Engineer: The target is a DUF6378 domain-containing protein from Pseudomonadaceae, with this sequence: MRAPDFLKAGLGHMQDRAVTYDKPQGERSMGMTVALANVLLAEKLREPLSEEDGWNFMELLKLVRSKQGEFKADNYEDRAAYAGLAGEAAFDERGPKAADQDCIFIEAAPPAGGRS

The starting minibinder is: SIKFSKELIEILEEMAELYPDDVKEEILEMVEEGEADEEEILKLLKKGKDPELADFIEMVYELYKALNQ

Here is the predicted structure of the unmutated complex.
């Protein structure tokens, strides 16, 4: 496998889980699970966990698992997907709103024309 | 054990939709009772088919146990 293959597989995994587990309006099931954790751990947390924290934990779990056994491509493919899902959650919580669409163009990112 | 707040009831009812019918029924029965051990809640919610949620719930369970010793 080459590096792009891991990203492609991660995208596929993320799309499959969205169809299987997430709500039709795009609400992700991790958000509900983090909300559960916040209720059950309320007295022990200094501040509530975010959905980003949920996806970051999943990335760390796959990192740890990748060091504990035989090679499994899923450990790396899933980390790629979780990083994207963490970014989406962070954007939804702290990013520009849809009404700030001009801010999307300061995405100096990633299309070749945007790298300047 | 804990008594279910309105917030916890709403979360559990939404999460129940993510589960096979037999597990969903158990979740909703627990909600109707309005009280359960946190360990029982977490053990039940690990029975979902979503591997990411199952792994995350396992971590919450282990944290709960460690923090409430």
């Amino acid at each position: 496998m080459r590096a792009p293959d891991f990203l492609k597989a991660g995208l596929g995994h993320m799309q499959d889980r969205a169809v299987t587990y997430d709500k039709p309006q795009g609400e992700r099931s991790m958000g509900m699970t983090v909300a559960l954790a916040n209720v059950l751990l309320a007295e022990k947390l200094r501040e509530p966990l975010s959905e980003e924290d949920g996806w970051n934990f999943m990335e760390l779990l796959k990192l740890v698992r990748s060091k504990q056994g035989e090679f499994k491509a899923d450990n790396y493919e899933d980390r790629a997907a979780y990083a994207g899902l963490a970014g989406e959650a962070a954007f939804d919580e702290r990013g520009p709103k849809a009404a700030d669409q001009d801010c999307i163009f300061i995405e100096a990112a990633p299309p070749a024309g945007g790298r300047s | 054990s804990i008594k279910f707040s309105k917030e916890l009831i709403e979360i559990l009812e939404e999460m129940a939709e993510l589960y096979p019918d037999d597990v969903k029924e158990e979740i909703l029965e627990m909600v109707e009772e309005g009280e359960a051990d946190e360990e029982e809640i977490l053990k039940l919610l690990k029975k979902g088919k979503d591997p990411e949620l199952a792994d995350f719930i396992e971590m919450v369970y282990e944290l709960y146990k460690a923090l409430n010793q």

Analyst: All structures and binding outcomes here come from computational prediction, not from measurement.

Engineer: The first trial makes four binder swaps: E7W, L18Q, L42I and D55Q. On the target, E7 touches V39, L18 touches S29 and M32, and L42 touches L40, while D55 rests on M58 and L61 and forms a salt bridge with R65. Keep the variant or drop it?

Analyst: Drop it; predicted binding suffers badly, and no reliable pose emerges. Glutamine cannot supply the charge that paired with R65, which may matter, but any of the four could be responsible.

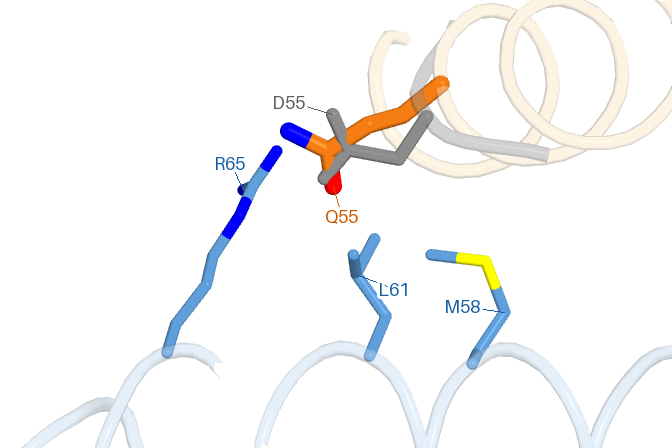
D55Q near target M58, L61 and R65, with the old side chain gray, the new one orange and target residues blue. The close-ups each come from a single predicted structure, whose polar contacts are dashed; the description keeps to bonds found in a majority of the models.

Engineer: Is the starting design predicted to bind better with L18M and K49R? L18 lies against target S29 and M32, and K49 makes a backbone hydrogen bond to target Y21.

Analyst: No, worse. M18 keeps both neighbors and reaches target K23, but R49 only grazes Y21. Binder M15 also leaves target T33, and L42 leaves L40. Those losses may outweigh the gains, though the two swaps can't be separated.

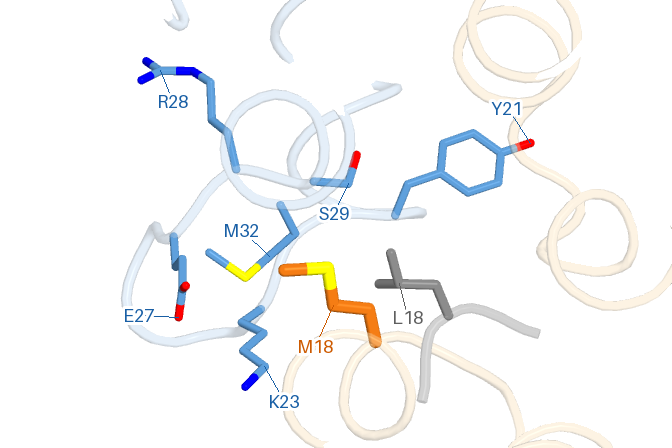
L18M with target Y21, K23, S29 and M32.

Engineer: Next is D50Q alone. This loop aspartate forms a salt bridge with target R17, touches Y21 and hydrogen-bonds to S29. Stronger or weaker?

Analyst: Weaker, by prediction. Q50 retains the Y21 and S29 contacts but not the salt bridge, and binder E52 loses its hydrogen bond to target Y82. A longer, neutral side chain seems to unsettle this polar cluster.

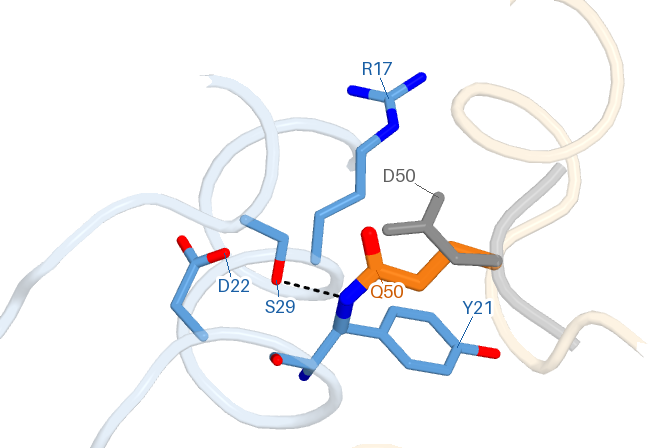
D50Q with target R17, Y21 and S29.

Engineer: How would binding shift with E7R and E14A? E7 touches target V39, and E14 lies on target M32, close to the like-charged E27.

Analyst: It would probably not shift, so the starting sequence remains the working design. R7 still touches V39, and A14 makes a backbone hydrogen bond to target K23. Relief from charge repulsion might offset the lost M32 packing.

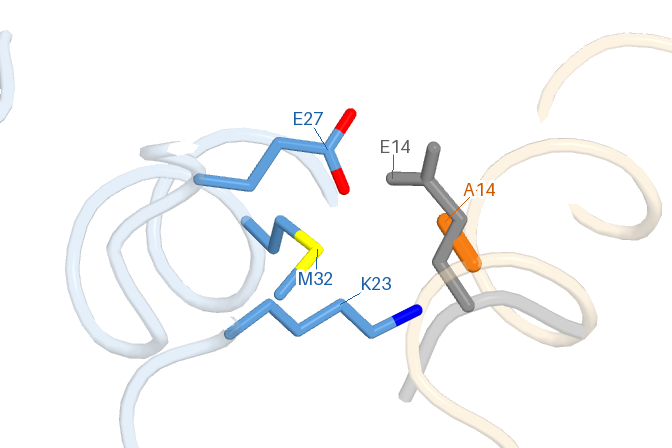
E14A with target K23, E27 and M32.

Engineer: Do E14Q, L45I, D50S and L67V make the association less stable? E14 sits on target M32, L45 on L36, D50 among R17, Y21 and S29, and L67 against K44, with a backbone hydrogen bond.

Analyst: Yes, it is predicted to be less stable, and the binder can't be placed with confidence. Removing the charge at position 50 again is one suspect among four.

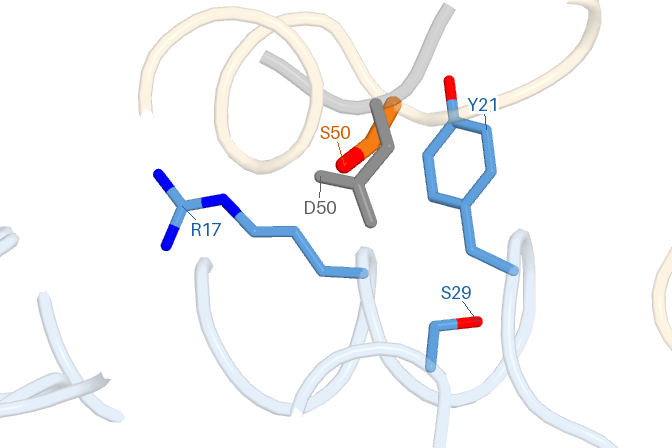
D50S with target R17, Y21 and S29.

Engineer: D21P changes a residue in the binder's second helix that has no lasting contact with the target. Keep or drop?

Analyst: Keep it; predicted binding improves, and this becomes the working design. P21 doesn't engage the target either, so contacts don't explain the gain. Proline restricts the backbone and may steady the start of that helix.

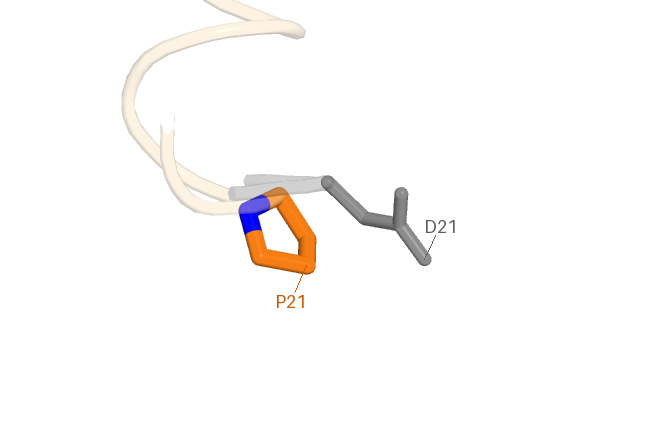
D21P, with no target residue near enough to draw.

Engineer: Does the working design bind better with I11V? I11, in the first helix, nestles against target A35 and L36.

Analyst: No, the prediction is worse. V11 touches both, but binder I41 leaves target L40, and E14 loses a salt bridge that it makes to target K23 in the working design. Isoleucine's extra carbon may help seat the helix.

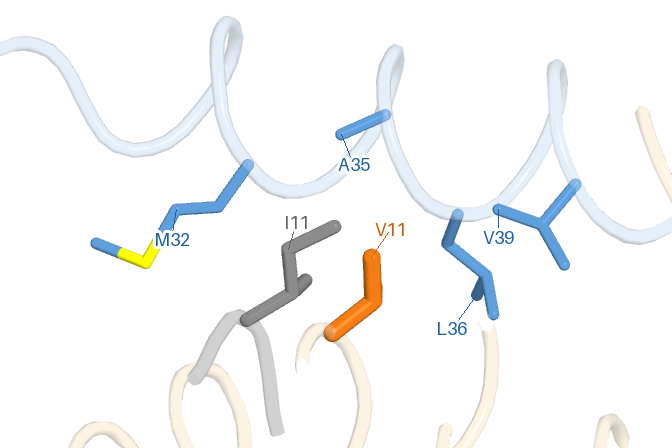
I11V with target M32, A35, L36 and V39.

Engineer: Now L12I, E17K, P51A and L67G. L12 brushes target L36, E17 has no regular partner, P51 rests on target Y21, and L67 on K44. Stronger or weaker?

Analyst: Much weaker in the prediction, with no dependable pose. Glycine removes the side chain facing K44 and tends to loosen helices, but its share of the damage is unknown.

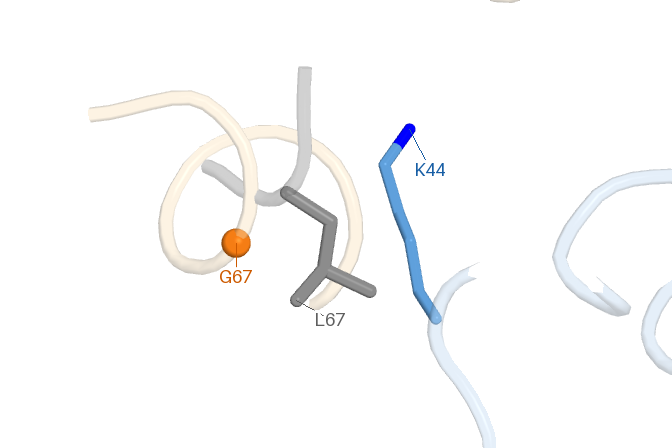
L67G with target K44.

Engineer: How would binding shift with E7Q, L8I, L45I and L53Y? E7 skims target V39, L8 sits against it, L45 meets L36, and L53 lies on S29 and M30.

Analyst: It would likely weaken sharply, and the binder's placement becomes uncertain. Tyrosine could crowd the space at position 53, and isoleucine branches closer to the backbone than leucine does. Neither explanation is tested separately.

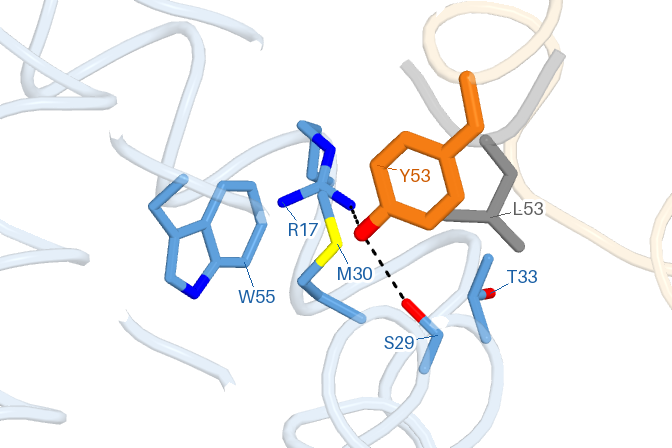
L53Y with target S29, M30 and T33.

Engineer: Does E29Q make the association less stable? Binder E29, in the second helix, makes no consistent target contact.

Analyst: Yes, the modelled association is less stable. Q29 makes no consistent contact either, so the interface offers no explanation. The charge might matter within the binder itself.

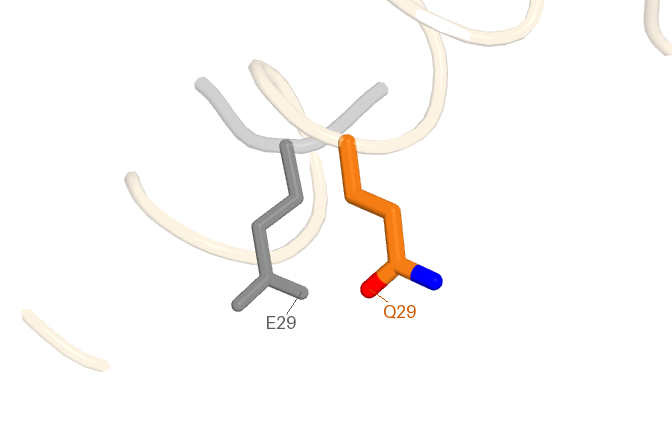
E29Q, with no target residue within drawing range.

Engineer: The next trial is E14A by itself. In the working design, E14 lies against target K23 and M32, pairs with K23's charge and sits near E27. Keep or drop?

Analyst: Drop it; predicted binding falls steeply and no trustworthy pose remains. The K23 salt bridge may be important in this background. The same swap alongside E7R made little difference to the starting design, so context seems to matter.

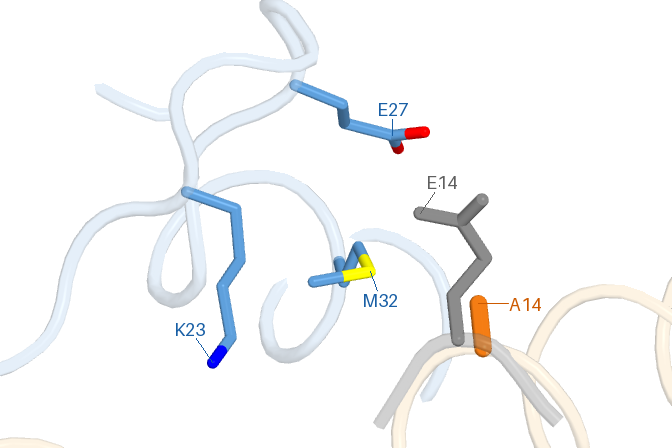
E14A beside target K23, E27 and M32.

Engineer: I41V and L42A shorten two residues of the third helix, both touching target L40. Is binding better?

Analyst: No, it is predicted to be far worse, without a convincing pose. Smaller side chains probably cover the hydrophobic L40 less well, and could also loosen the binder's own packing.

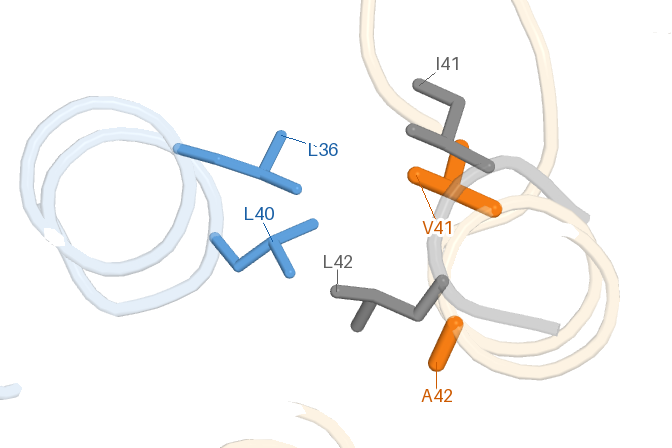
I41V and L42A with target L36 and L40.

Engineer: Take L8F, I11V, E14D and D50E. On the target, L8 meets V39, I11 meets A35 and L36, E14 meets K23 and M32, and D50 meets R17 and Y21. Stronger or weaker?

Analyst: Far weaker, as computed, and the pose is unresolved. Both acidic positions keep their charge but change their reach, which could misalign their salt bridges. I11V was already unfavorable alone, so the blame can't be apportioned.

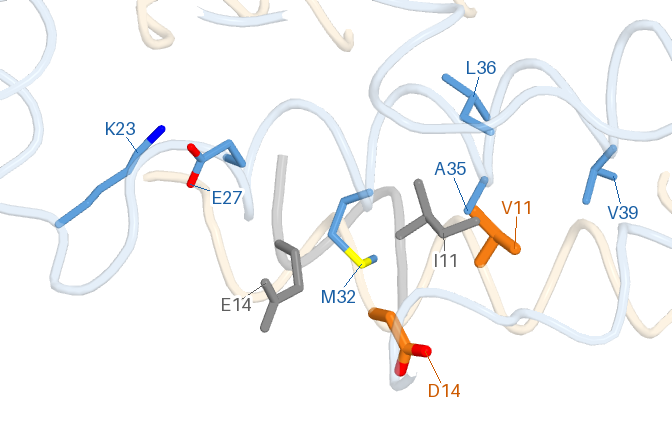
I11V and E14D with target K23, M32, A35 and L36.

Engineer: How would binding shift with E14D and Y64F? E14 has its salt bridge to target K23, and Y64 leans on target L41.

Analyst: It would likely weaken. F64 still meets L41, but D14 loses K23 and only brushes M32, while binder I41 comes off target L40. Aspartate may be too short for that bridge, though the missing tyrosine hydroxyl could contribute.

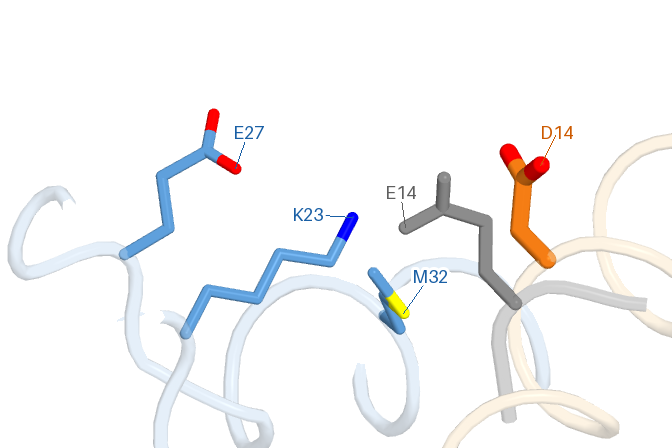
E14D with target K23, E27 and M32.

Engineer: Does I41G make the association less stable? It removes a side chain that touches target L40.

Analyst: Yes, predicted stability drops. G41 has no stable contact, binder L42 also leaves L40, and the E14 bridge to target K23 disappears. Binder Y64 picks up L40, apparently without compensating. Glycine may leave a cavity or make the third helix too flexible.

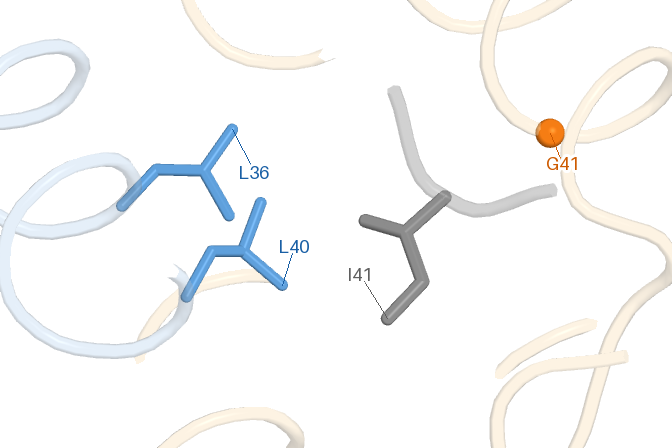
I41G with target L36 and L40.

Engineer: Consider L45F, D50Y, P51A and E52R. L45 touches target L36, and D50 and P51 touch Y21. Both D50 and E52 form salt bridges with target R17, and E52 also contacts W55 and M58 and hydrogen-bonds to Y82. Keep or drop?

Analyst: Drop it; predicted binding is much poorer, with no credible pose. R17 loses both acidic partners and gains a positively charged neighbor. Repulsion is a plausible cause, but the two new aromatic rings could also interfere.

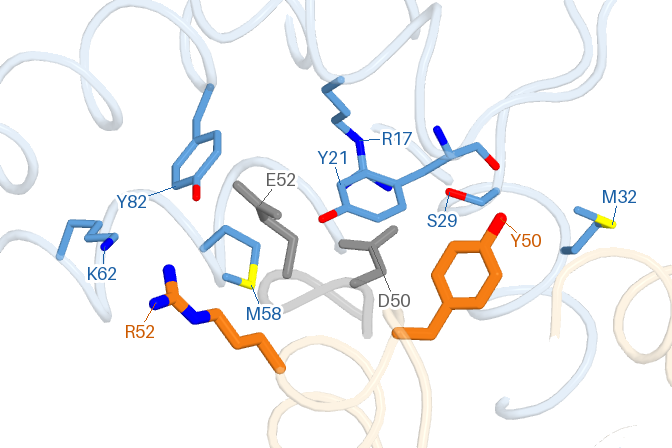
E52R and D50Y, laid onto the earlier design's pose, with target R17, Y21 and Y82.

Engineer: Is binding better with I2M, E14A, E38P and Y61K? I2 grazes target L40, E38 rests on it, E14 pairs with target K23 and touches M32, and Y61 has no persistent contact.

Analyst: Yes, the prediction is better, and all four enter the working design. M2 now settles against L40, P38 keeps that contact, and K61 stays uninvolved. A14 only skims K23 and M32, while binder I41 and V60 lose their contacts with target L40 and L41, respectively. Methionine's reach or proline's rigidity may help. Since E14A alone was so unfavorable, its companions evidently make the salt bridge dispensable, but none can be singled out.

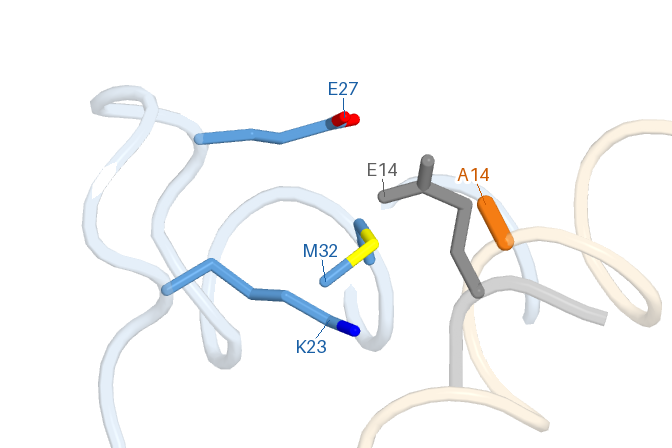
E14A shown with target K23, E27 and M32.

Engineer: Now L18H and F56Q. L18 touches target K23, S29 and M32. F56, in the fourth helix, lies against target M30, T33, V34, G54 and F57. Stronger or weaker?

Analyst: Much stronger, by prediction, and both swaps are carried forward. H18 hydrogen-bonds to K23 and still touches M32. Q56 hydrogen-bonds to S29 and T33 while packing against M30 and M58. Binder D55 gains a salt bridge with target K62, although D50 loses its bridge with R17. This patch mixes hydroxyl groups with methionines, so a side chain that both packs and hydrogen-bonds may suit it better than a plain aromatic ring. The two swaps share the credit, as neither appears alone.

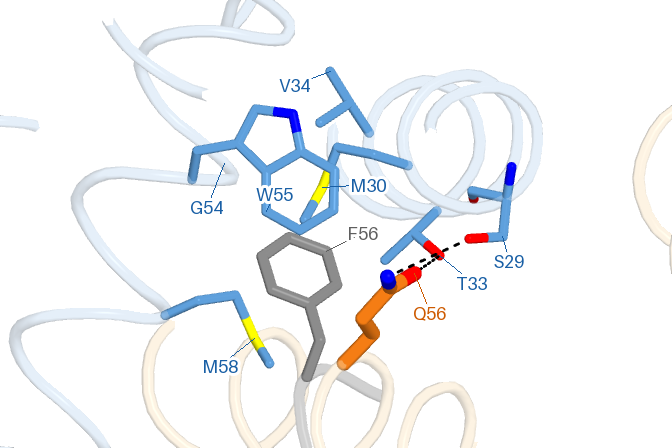
F56Q with target S29, M30, T33 and M58.

Engineer: Which design is best overall?

Analyst: That one, carrying I2M, E14A, L18H, D21P, E38P, F56Q and Y61K. It is predicted to bind far better than the start, with a confidently modelled interface. Its sequence is: SMKFSKELIEILEAMAEHYPPDVKEEILEMVEEGEADPEEILKLLKKGKDPELADQIEMVKELYKALNQ

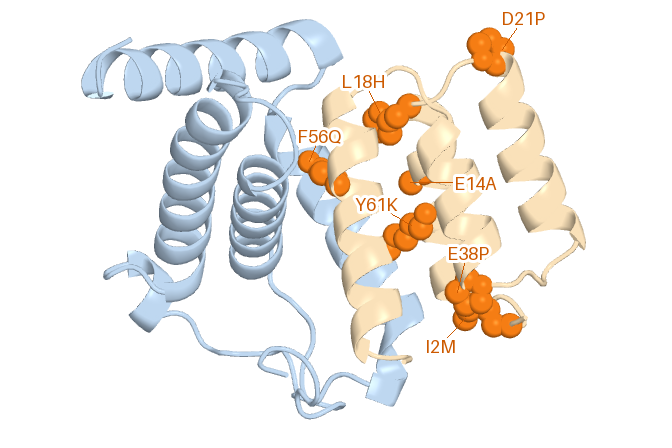
The final complex, with the target pale blue, the binder pale orange and side chains that differ from the start as orange spheres.

Engineer: What does this target want from a binder?

Analyst: The predictions favor broad hydrophobic coverage with well-placed polar partners. Binder L8, I11 and M15 cover the target's stretch from M32 to V39, with isoleucine preferred over valine at position 11. Binder M2 and L42 cover target L40. Along the fourth helix, M59, V60, L63, Y64 and L67 supply bulk against target F57, A37, L41 and K44.

The favored design also presents acids to the target's basic residues: E52 to R17, with a hydrogen bond to Y82, and D55 to K62 and R65. Aspartate fares better than glutamine at position 50, even though its salt bridge is ultimately absent. Binder H18 and Q56 together provide hydrogen bonds to target K23, S29 and T33. Away from the interface, proline is favored at position 21 and glutamate over glutamine at 29.

The predictions argue against trimming binder I11 or the I41 and L42 pair, and against removing E14 without compensating changes. Replacing the acids that face target R17 and R65 also looks risky, though most of that evidence comes from combined swaps.